Biochemist: The target is the heme acquisition protein HasAp: MSLSITYSATYSNWSISDYLADWTGYFGDADHRVGEVEDGVNTGGFYPGSLSGTQYALTSPNSDAGFIAQGDLAYTLFNSPAHTLYGELDSVSLGADLVSTGSGFDFAPSGWEVSFSGLDLSTDVNDLTTSDRGIVHDVIYGLMSGDATALEGVLNDLLDAYGVSTDDTFDAVAAALAAGPLSTGSAELIGVPELAEDLALAA

The starting design is an 84-residue minibinder: MKSPEDMNMKELIKYLKVAAKGMALALGNEKIHEEALEMEEFLKQNLNKEELIDYILQQLVKYPQPMDQEQFDEFVKYLIEEMQ

Computed backbone of the complex, before any changes:
């Protein structure tokens, strides 16, 4: 597993949590989708397929905010459980000014803000129900609904191994990710709590 | 309800127009339905069955995914009732 976070320098001193709250507020939710959206931008869409693809992207109906989900994603439409996004979710990119290119979705220049990669999330549609549509659905549909709770939970679960959380700044999180996980591997260098005992054994 | 793969071209065009109207009603955006009406003759003249099914599926992804559950249920109900 290899979580990677890239971000505009604008957000270096923002906590991830503050950024997500700001972005979701700008994107809006079902009750705040009133407003104008440019033709061809305010919808969900897959690339390269119709009901599946390596990308799923959506622009807000309320602003130029948008997101790109990447992986191996699919949508049930009418199949059970209906109205469900599932599959493999590898990354989520957030920003503004979503554009369609000849090779998928991207952000216009200066539109990209943050990417969370290496999420390594997977759901099997056969395990899902309308009352439990799974983590891939919850992350993507949450973003569509102005709710980053599922995404933030996933990030916190991954960041726990690095001793940081979404309450830390992007800079602090990036530094922790570069330093590596704090798990059993990080303990062997120092071994400090057992140092005196280890020396006795070596003797 | 009959799946798009079992429909002929005439049935597929009706399916597109009914689905577009259902989505327009659920989302409060009549432009969705107007687009389908504007595209009808082009689609009939320029697409084979498989290409038309792909076009319809793209519309069925483009508009329903942002719906909340209540909007989606209303859309499905409309589609079933009108295609009977």
């Amino acid at each position: 597993m290899s979580l990677s976070i890239t971000y505009s320098a604008t957000y270096s001193n923002w906590s991830i949590s503050d950024y997500l709250a700001d972005w979701t507020g700008y994107f809006g939710d079902a009750d705040h989708r009133v407003g104008e959206v440019e033709d061809g931008v305010n919808t969900g869409g897959f690339y390269p397929g119709s009901l599946s693809g390596t990308q799923y992207a959506l622009t807000s109906p309320n602003s130029d905010a948008g997101f790109i989900a990447q992986g191996d994603l699919a949508y049930t439409l009418f199949n059970s459980p209906a109205h469900t996004l599932y599959g493999e979710l590898d990354s989520v990119s957030l920003g503004a000014d979503l554009v369609s290119t000849g090779s998928g979705f991207d952000f216009a220049p200066s539109g990209w803000e943050v990417s969370f990669s290496g999420l390594d999330l997977s759901t099997d549609v056969n395990d899902l129900t309308t009352s439990d549509r799974g983590i891939v659905h919850d992350v993507i549909y949450g973003l569509m609904s102005g709710d980053a709770t599922a995404l933030e939970g996933v990030l916190n679960d991954l960041l726990d191994a690095y001793g940081v959380s979404t309450d830390d700044t992007f800079d602090a999180v990036a530094a922790a990710l570069a330093a590596g996980p704090l798990s059993t591997g990080s303990a062997e260098l120092i071994g400090v709590p057992e140092l005196a005992e280890d020396l006795a054994l070596a003797a | 309800m009959k799946s798009p793969e079992d429909m002929n071209m005439k049935e597929l065009i009706k399916y597109l127009k009914v689905a577009a109207k259902g989505m327009a009603l659920a989302l409060g955006n009549e432009k969705i339905h107007e687009e389908a009406l504007e595209m009808e003759e082009f689609l009939k003249q320029n697409l084979n069955k498989e290409e038309l099914i792909d076009y319809i599926l793209q519309q069925l992804v483009k508009y329903p995914q942002p719906m909340d559950q209540e909007q989606f249920d209303e859309f499905v109900k409309y589609l079933i009732e009108e295609m009977q």

Where do they meet?

Structural biologist: The binder's third and fourth helices and their connecting loop cover a site rich in aromatic residues. The target supplies F46 and Y56 from strands, Y141 from a helix, and L51, Y75, L77, F78, H83 and R133 from loops. All structures and binding effects here are computed, so experiments might show something different.

Biochemist: The binder's loop residue M67 makes backbone hydrogen bonds to target H83 and Y141. How does M67T alter recognition?

Structural biologist: Predicted recognition worsens, and no reliable pose emerges. Threonine branches close to the backbone and may disturb the loop shape those bonds need.

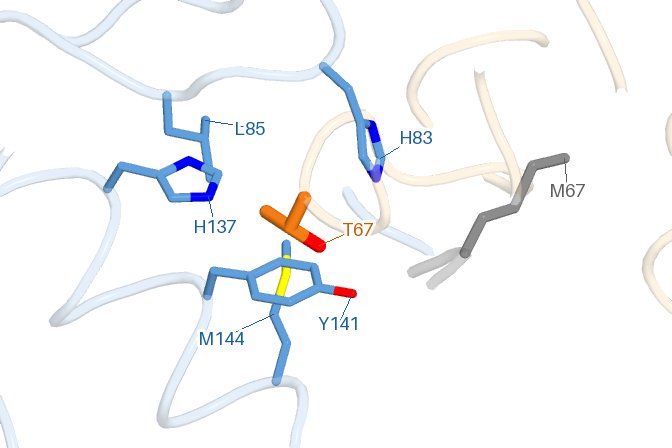
M67T overlaid on the earlier pose, with the old side chain gray, the new one orange, and target residues including H83 and Y141 blue. Throughout, dashed lines are the polar contacts of just the one model drawn; the text counts only contacts that most of the models share.

Biochemist: V61, in binder helix 3, rests against target F46, S50 and L51. Does V61S make a stronger partner?

Structural biologist: No, a weaker one is predicted, with uncertain placement. Small, polar serine probably covers this greasy patch poorly.

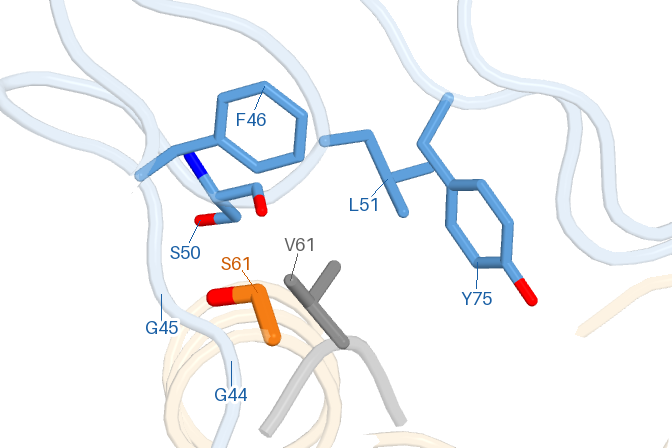
V61S overlaid on the earlier pose, near target F46, S50 and L51.

Biochemist: V61T+F75Y changes that valine and the binder's F75, which meets target F78 from helix 4. Is complex formation favoured?

Structural biologist: Disfavoured in the prediction, with no dependable pose. Both edits bring hydroxyls to nonpolar contacts, which may be costly, but their effects can't be separated.

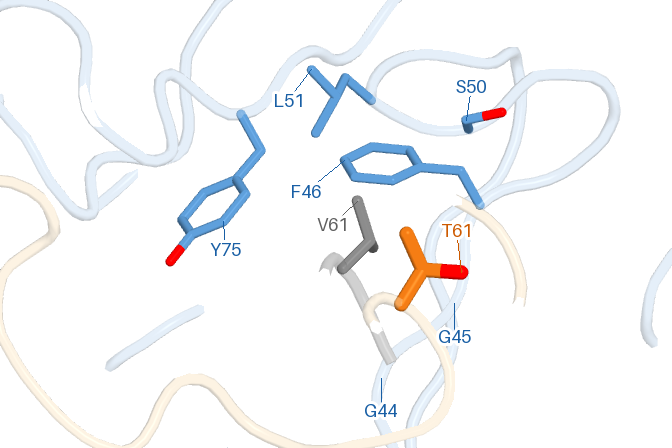
V61T overlaid on the earlier pose, near target F46 and L51.

Biochemist: Binder K62, in helix 3, touches target T43, while Q69, in helix 4, hydrogen-bonds to target R133. What is the effect of K62M+Q69R on affinity?

Structural biologist: Negative, as modelled, and the geometry is unresolved. The new arginine might repel target R133, though neither edit is tested alone.

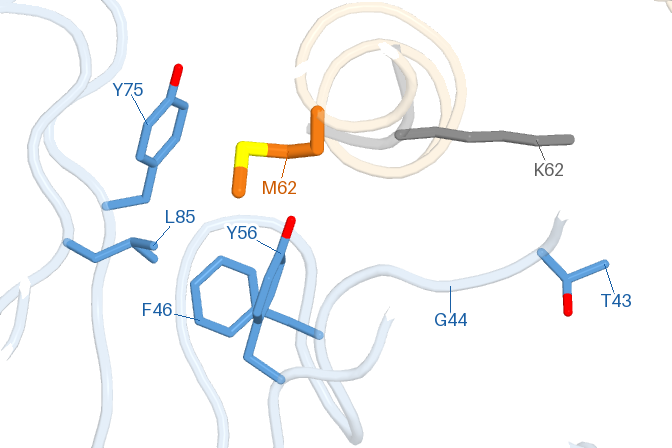
K62M near target T43, G44 and F46.

Biochemist: Q65, in binder helix 3, hydrogen-bonds to target Y56 and lies against Y56 and Y75. How does Q65L alter recognition?

Structural biologist: Recognition is predicted to worsen. There is no trustworthy pose to explain why, though branched leucine may fit poorly by the tyrosines.

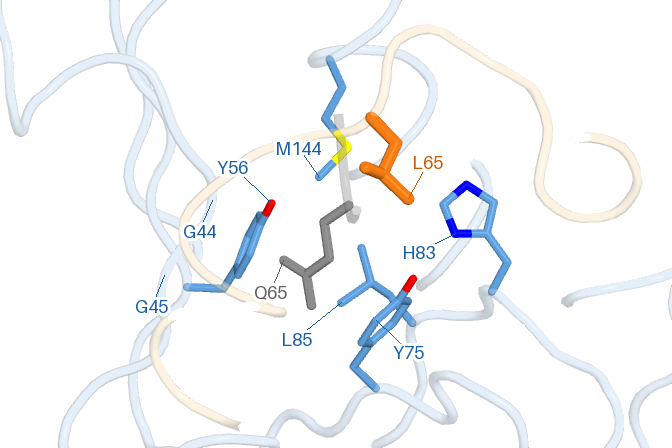
Q65L overlaid on the earlier pose, near target Y56 and Y75.

Biochemist: The binder's loop residue D68 only grazes target H83 and Y141. Does D68T give HasAp a stronger partner?

Structural biologist: Yes, a stronger one by prediction, and it becomes the best design so far. Threonine just brushes target A30 and H83, so contacts don't explain the gain.

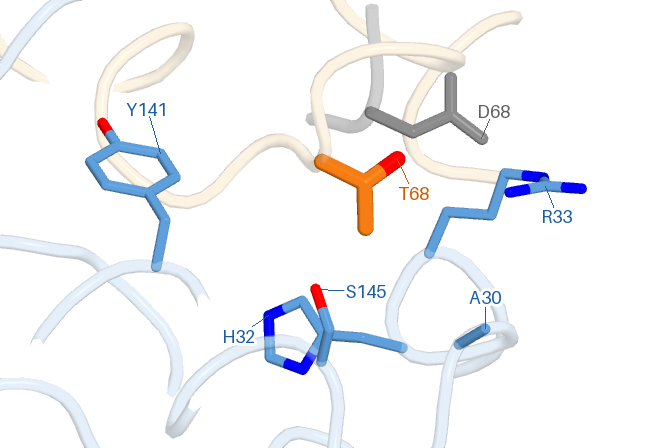
D68T near target A30, H32 and Y141.

Biochemist: With T68 in place, does Q69F, replacing the glutamine bonded to target R133, favour complex formation?

Structural biologist: Formation is strongly disfavoured in the model, and the binder can't be placed reliably. Phenylalanine cannot keep that hydrogen bond, and its bulk may crowd the site.

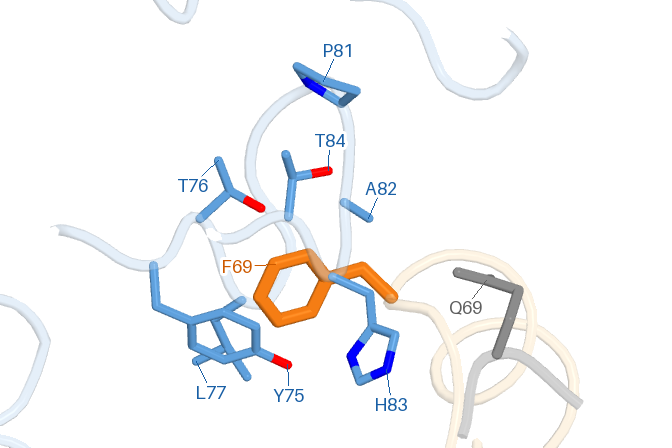
Q69F overlaid on the earlier pose, near target L77, A82 and H83.

Biochemist: P64T+Q69D replaces the same glutamine and a helix 3 proline that touches target L77. Is the effect on affinity positive, negative or null?

Structural biologist: Positive and large, as predicted, so both edits carry forward. T64 hydrogen-bonds to target Y75 and makes a backbone bond to H83. D69 bonds to target H83 and forms a salt bridge with R133. Binder Q65 gains a backbone bond to target H83, and binder V61 shifts from target S50 toward F46 and Y75. Charge pairing and a backbone freed of proline could both contribute.

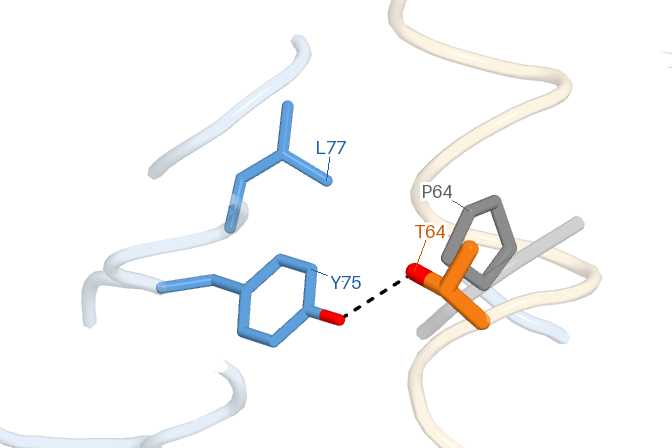
P64T near target Y75 and L77.

Biochemist: Binder K62 now skims target N42 and G44, and T68 skims target A30, H83 and Y141. How does K62N+T68S alter recognition?

Structural biologist: Predicted recognition is essentially unchanged, so neither is kept. Both new residues make only glancing contacts, suggesting tolerant positions. Binder L27 and N29 reach target V34, while V61 loses target L51.

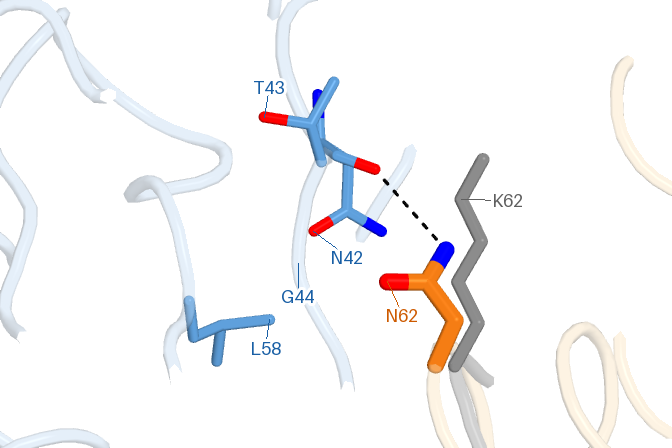
K62N near target N42, G44 and L58.

Biochemist: Binder L60, in helix 3, sits against target L77 and F78, and binder F75 against that same F78. Does L60V+F75R make a stronger partner?

Structural biologist: No, a far weaker one is expected. V60 keeps only target L77, R75 hardly reaches target F78, and binder T64, Q65 and D69 lose their bonds to target H83. Thinning this hydrophobic cover may unsettle the neighbouring polar network, though either edit could be responsible.

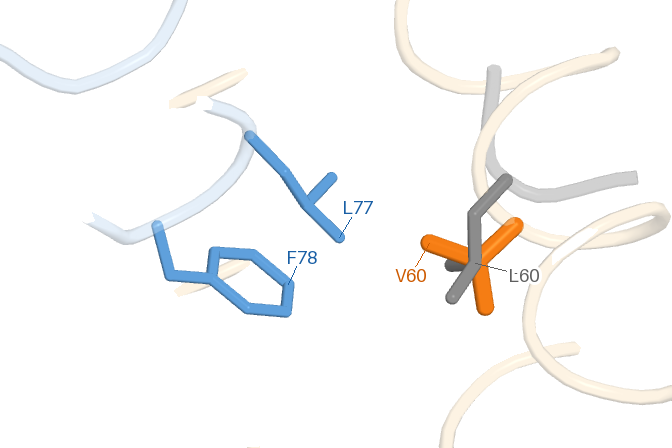
L60V near target L77 and F78.

Biochemist: Binder Q65 now bonds to target Y56 and H83 and contacts Y56, Y75, L85 and M144. Is complex formation favoured by Q65A?

Structural biologist: Favoured, the prediction says, making this the best design so far. Alanine loses the bond to target Y56 but touches both tyrosines, with backbone bonds to Y75 and H83. Binder K62 gains contact with target T43, and P66 with target L58. A small side chain probably lets this segment settle closer.

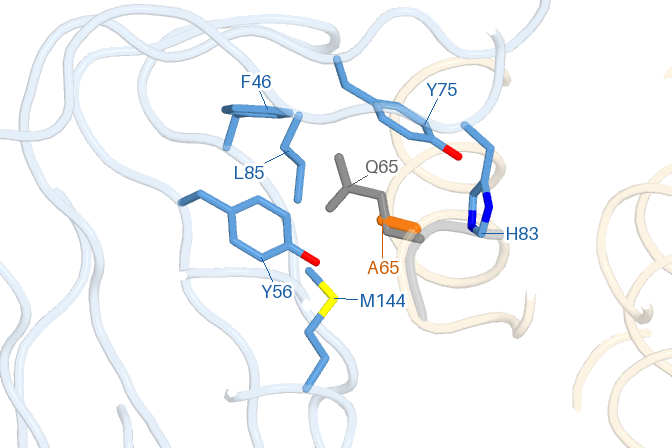
Q65A near target Y56, Y75 and H83.

Biochemist: K31, in binder helix 2, has no lasting target contact. What does K31R do to affinity?

Structural biologist: The computed effect is about null, so lysine stays. Arginine merely grazes target E36, probably too loosely to matter.

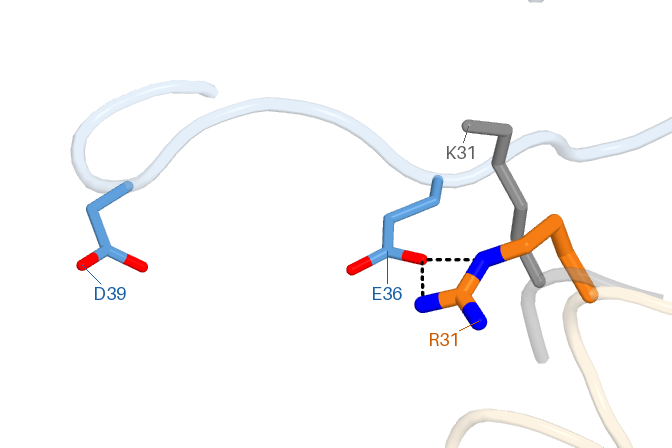
K31R near target E36 and D39.

Biochemist: F72, in binder helix 4, nestles against target F78, A82 and H83. How does F72Y alter recognition?

Structural biologist: Modelled recognition is much the same, and phenylalanine stays. Tyrosine bonds to the backbone of target L77 and keeps A82 and H83 but loses F78, possibly an even trade. Binder N29 also meets target G35.

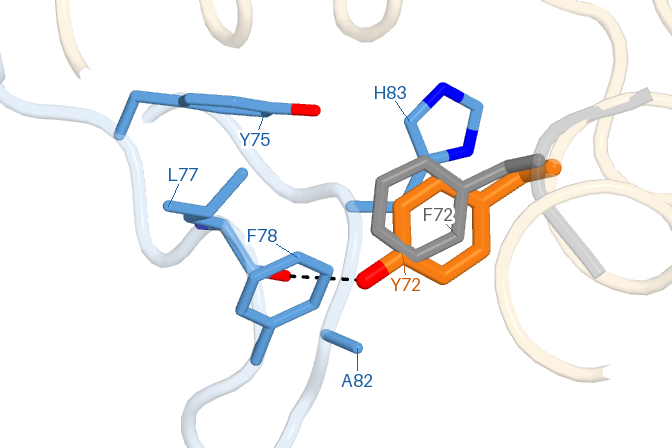
F72Y near target L77, F78, A82 and H83.

Biochemist: Binder K62 touches target T43, while its neighbour Y63 has no stable contact. Does K62A+Y63F make a stronger partner?

Structural biologist: No, an equivalent one is predicted, and neither edit is retained. A62 brushes target N42 and G44, and F63 stays clear, so the lysine's contact seems dispensable.

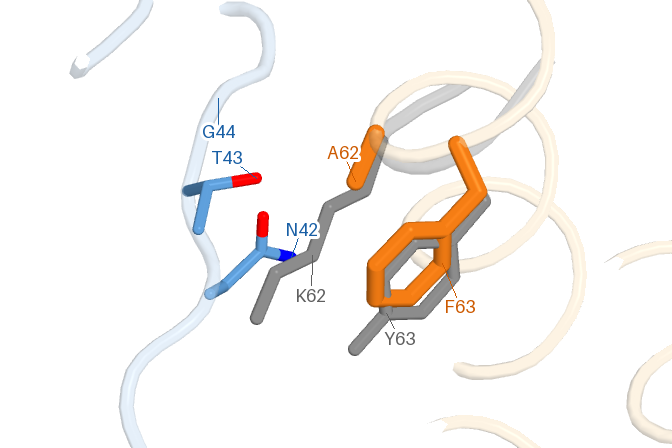
K62A+Y63F with target N42, T43 and G44.

Biochemist: Binder A65 sits against target Y56 and Y75, with backbone bonds to Y75 and H83. Is complex formation favoured by A65W?

Structural biologist: Disfavoured in the model, so alanine stays. Tryptophan bonds to target Y56 and reaches further, including to L85, H137, Y141 and M144, but the backbone bond to Y75 disappears. Binder P66 trades target L58 for M144, and binder L57 gains target S50. The bulk may prevent close seating despite the added contacts.

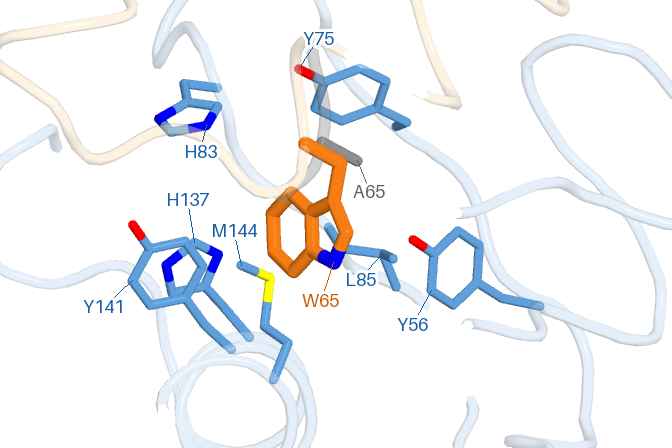
A65W near target Y56, Y75, H137 and M144.

Biochemist: Binder K31 still lacks a steady contact. Is the effect of K31L on affinity positive, negative or null?

Structural biologist: Roughly null by prediction, and it isn't kept. Leucine finds no partner either, suggesting a peripheral position, and binder K62 slips off target T43.

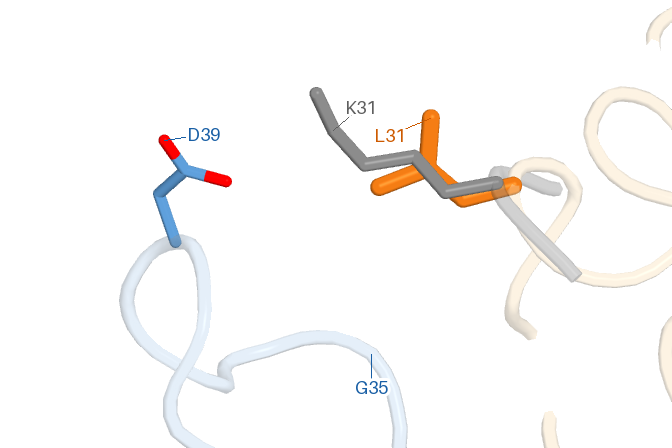
K31L with target G35 and D39.

Biochemist: L27, in binder helix 1, has no persistent contact, and K62 meets target T43. How does L27I+K62R alter recognition?

Structural biologist: Predicted recognition is about unchanged, so neither is adopted. I27 stays unengaged, while R62 lies against target V34 and G44, apparently swapping one edge contact for others.

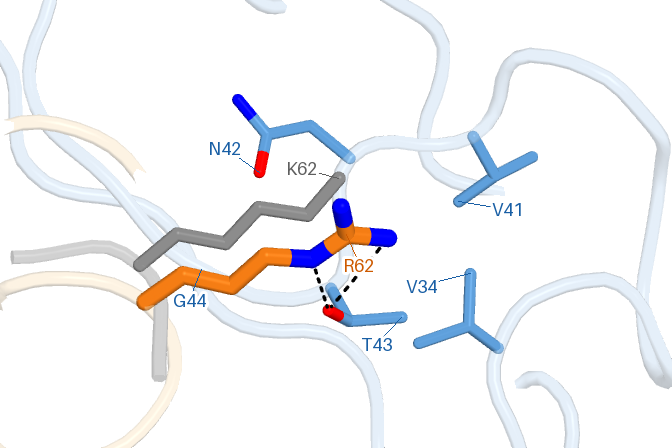
K62R near target V34, T43 and G44.

Biochemist: Which design is best overall?

Structural biologist: The one carrying P64T+Q65A+D68T+Q69D, with a confidently modelled interface and far better predicted binding than the start: MKSPEDMNMKELIKYLKVAAKGMALALGNEKIHEEALEMEEFLKQNLNKEELIDYILQQLVKYTAPMTDEQFDEFVKYLIEEMQ

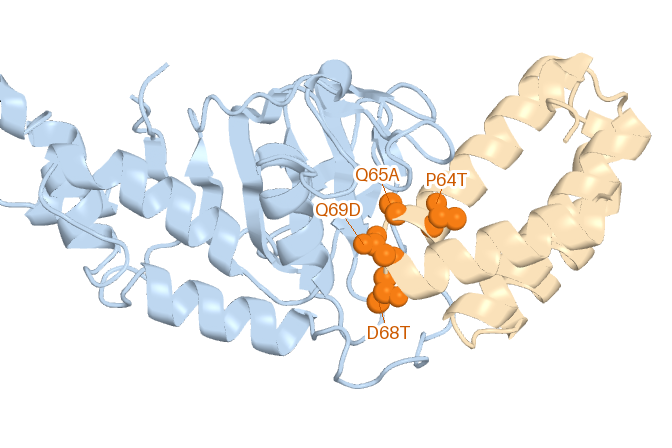
The final complex, with the target pale blue, the binder pale orange, and the side chains from P64T+Q65A+D68T+Q69D as orange spheres.

Biochemist: What does this target want from a binder?

Structural biologist: The predictions favour hydrophobic contacts flanking a polar centre. On one side, binder V61 covers target F46, L51 and Y75, with binder L57 alongside. On the other, binder L60, F72, F75, V76 and L79 cover the target's loop around L77 and F78.

In the centre, they favour T64 and D69 together, bonding to target Y75, H83 and R133, plus a small alanine at 65. They also prefer methionine at 67 and, for unclear reasons, threonine over aspartate at 68. Binder positions 27, 31, 62 and 63 tolerate the edits tried, and 72 accepts tyrosine.

They argue against serine at 61, leucine or tryptophan at 65, threonine at 67 and phenylalanine at 69. From paired edits only, they also discourage V61T+F75Y, K62M+Q69R and especially L60V+F75R. At the centre of this site, close backbone fit appears to matter more than extra side-chain contact.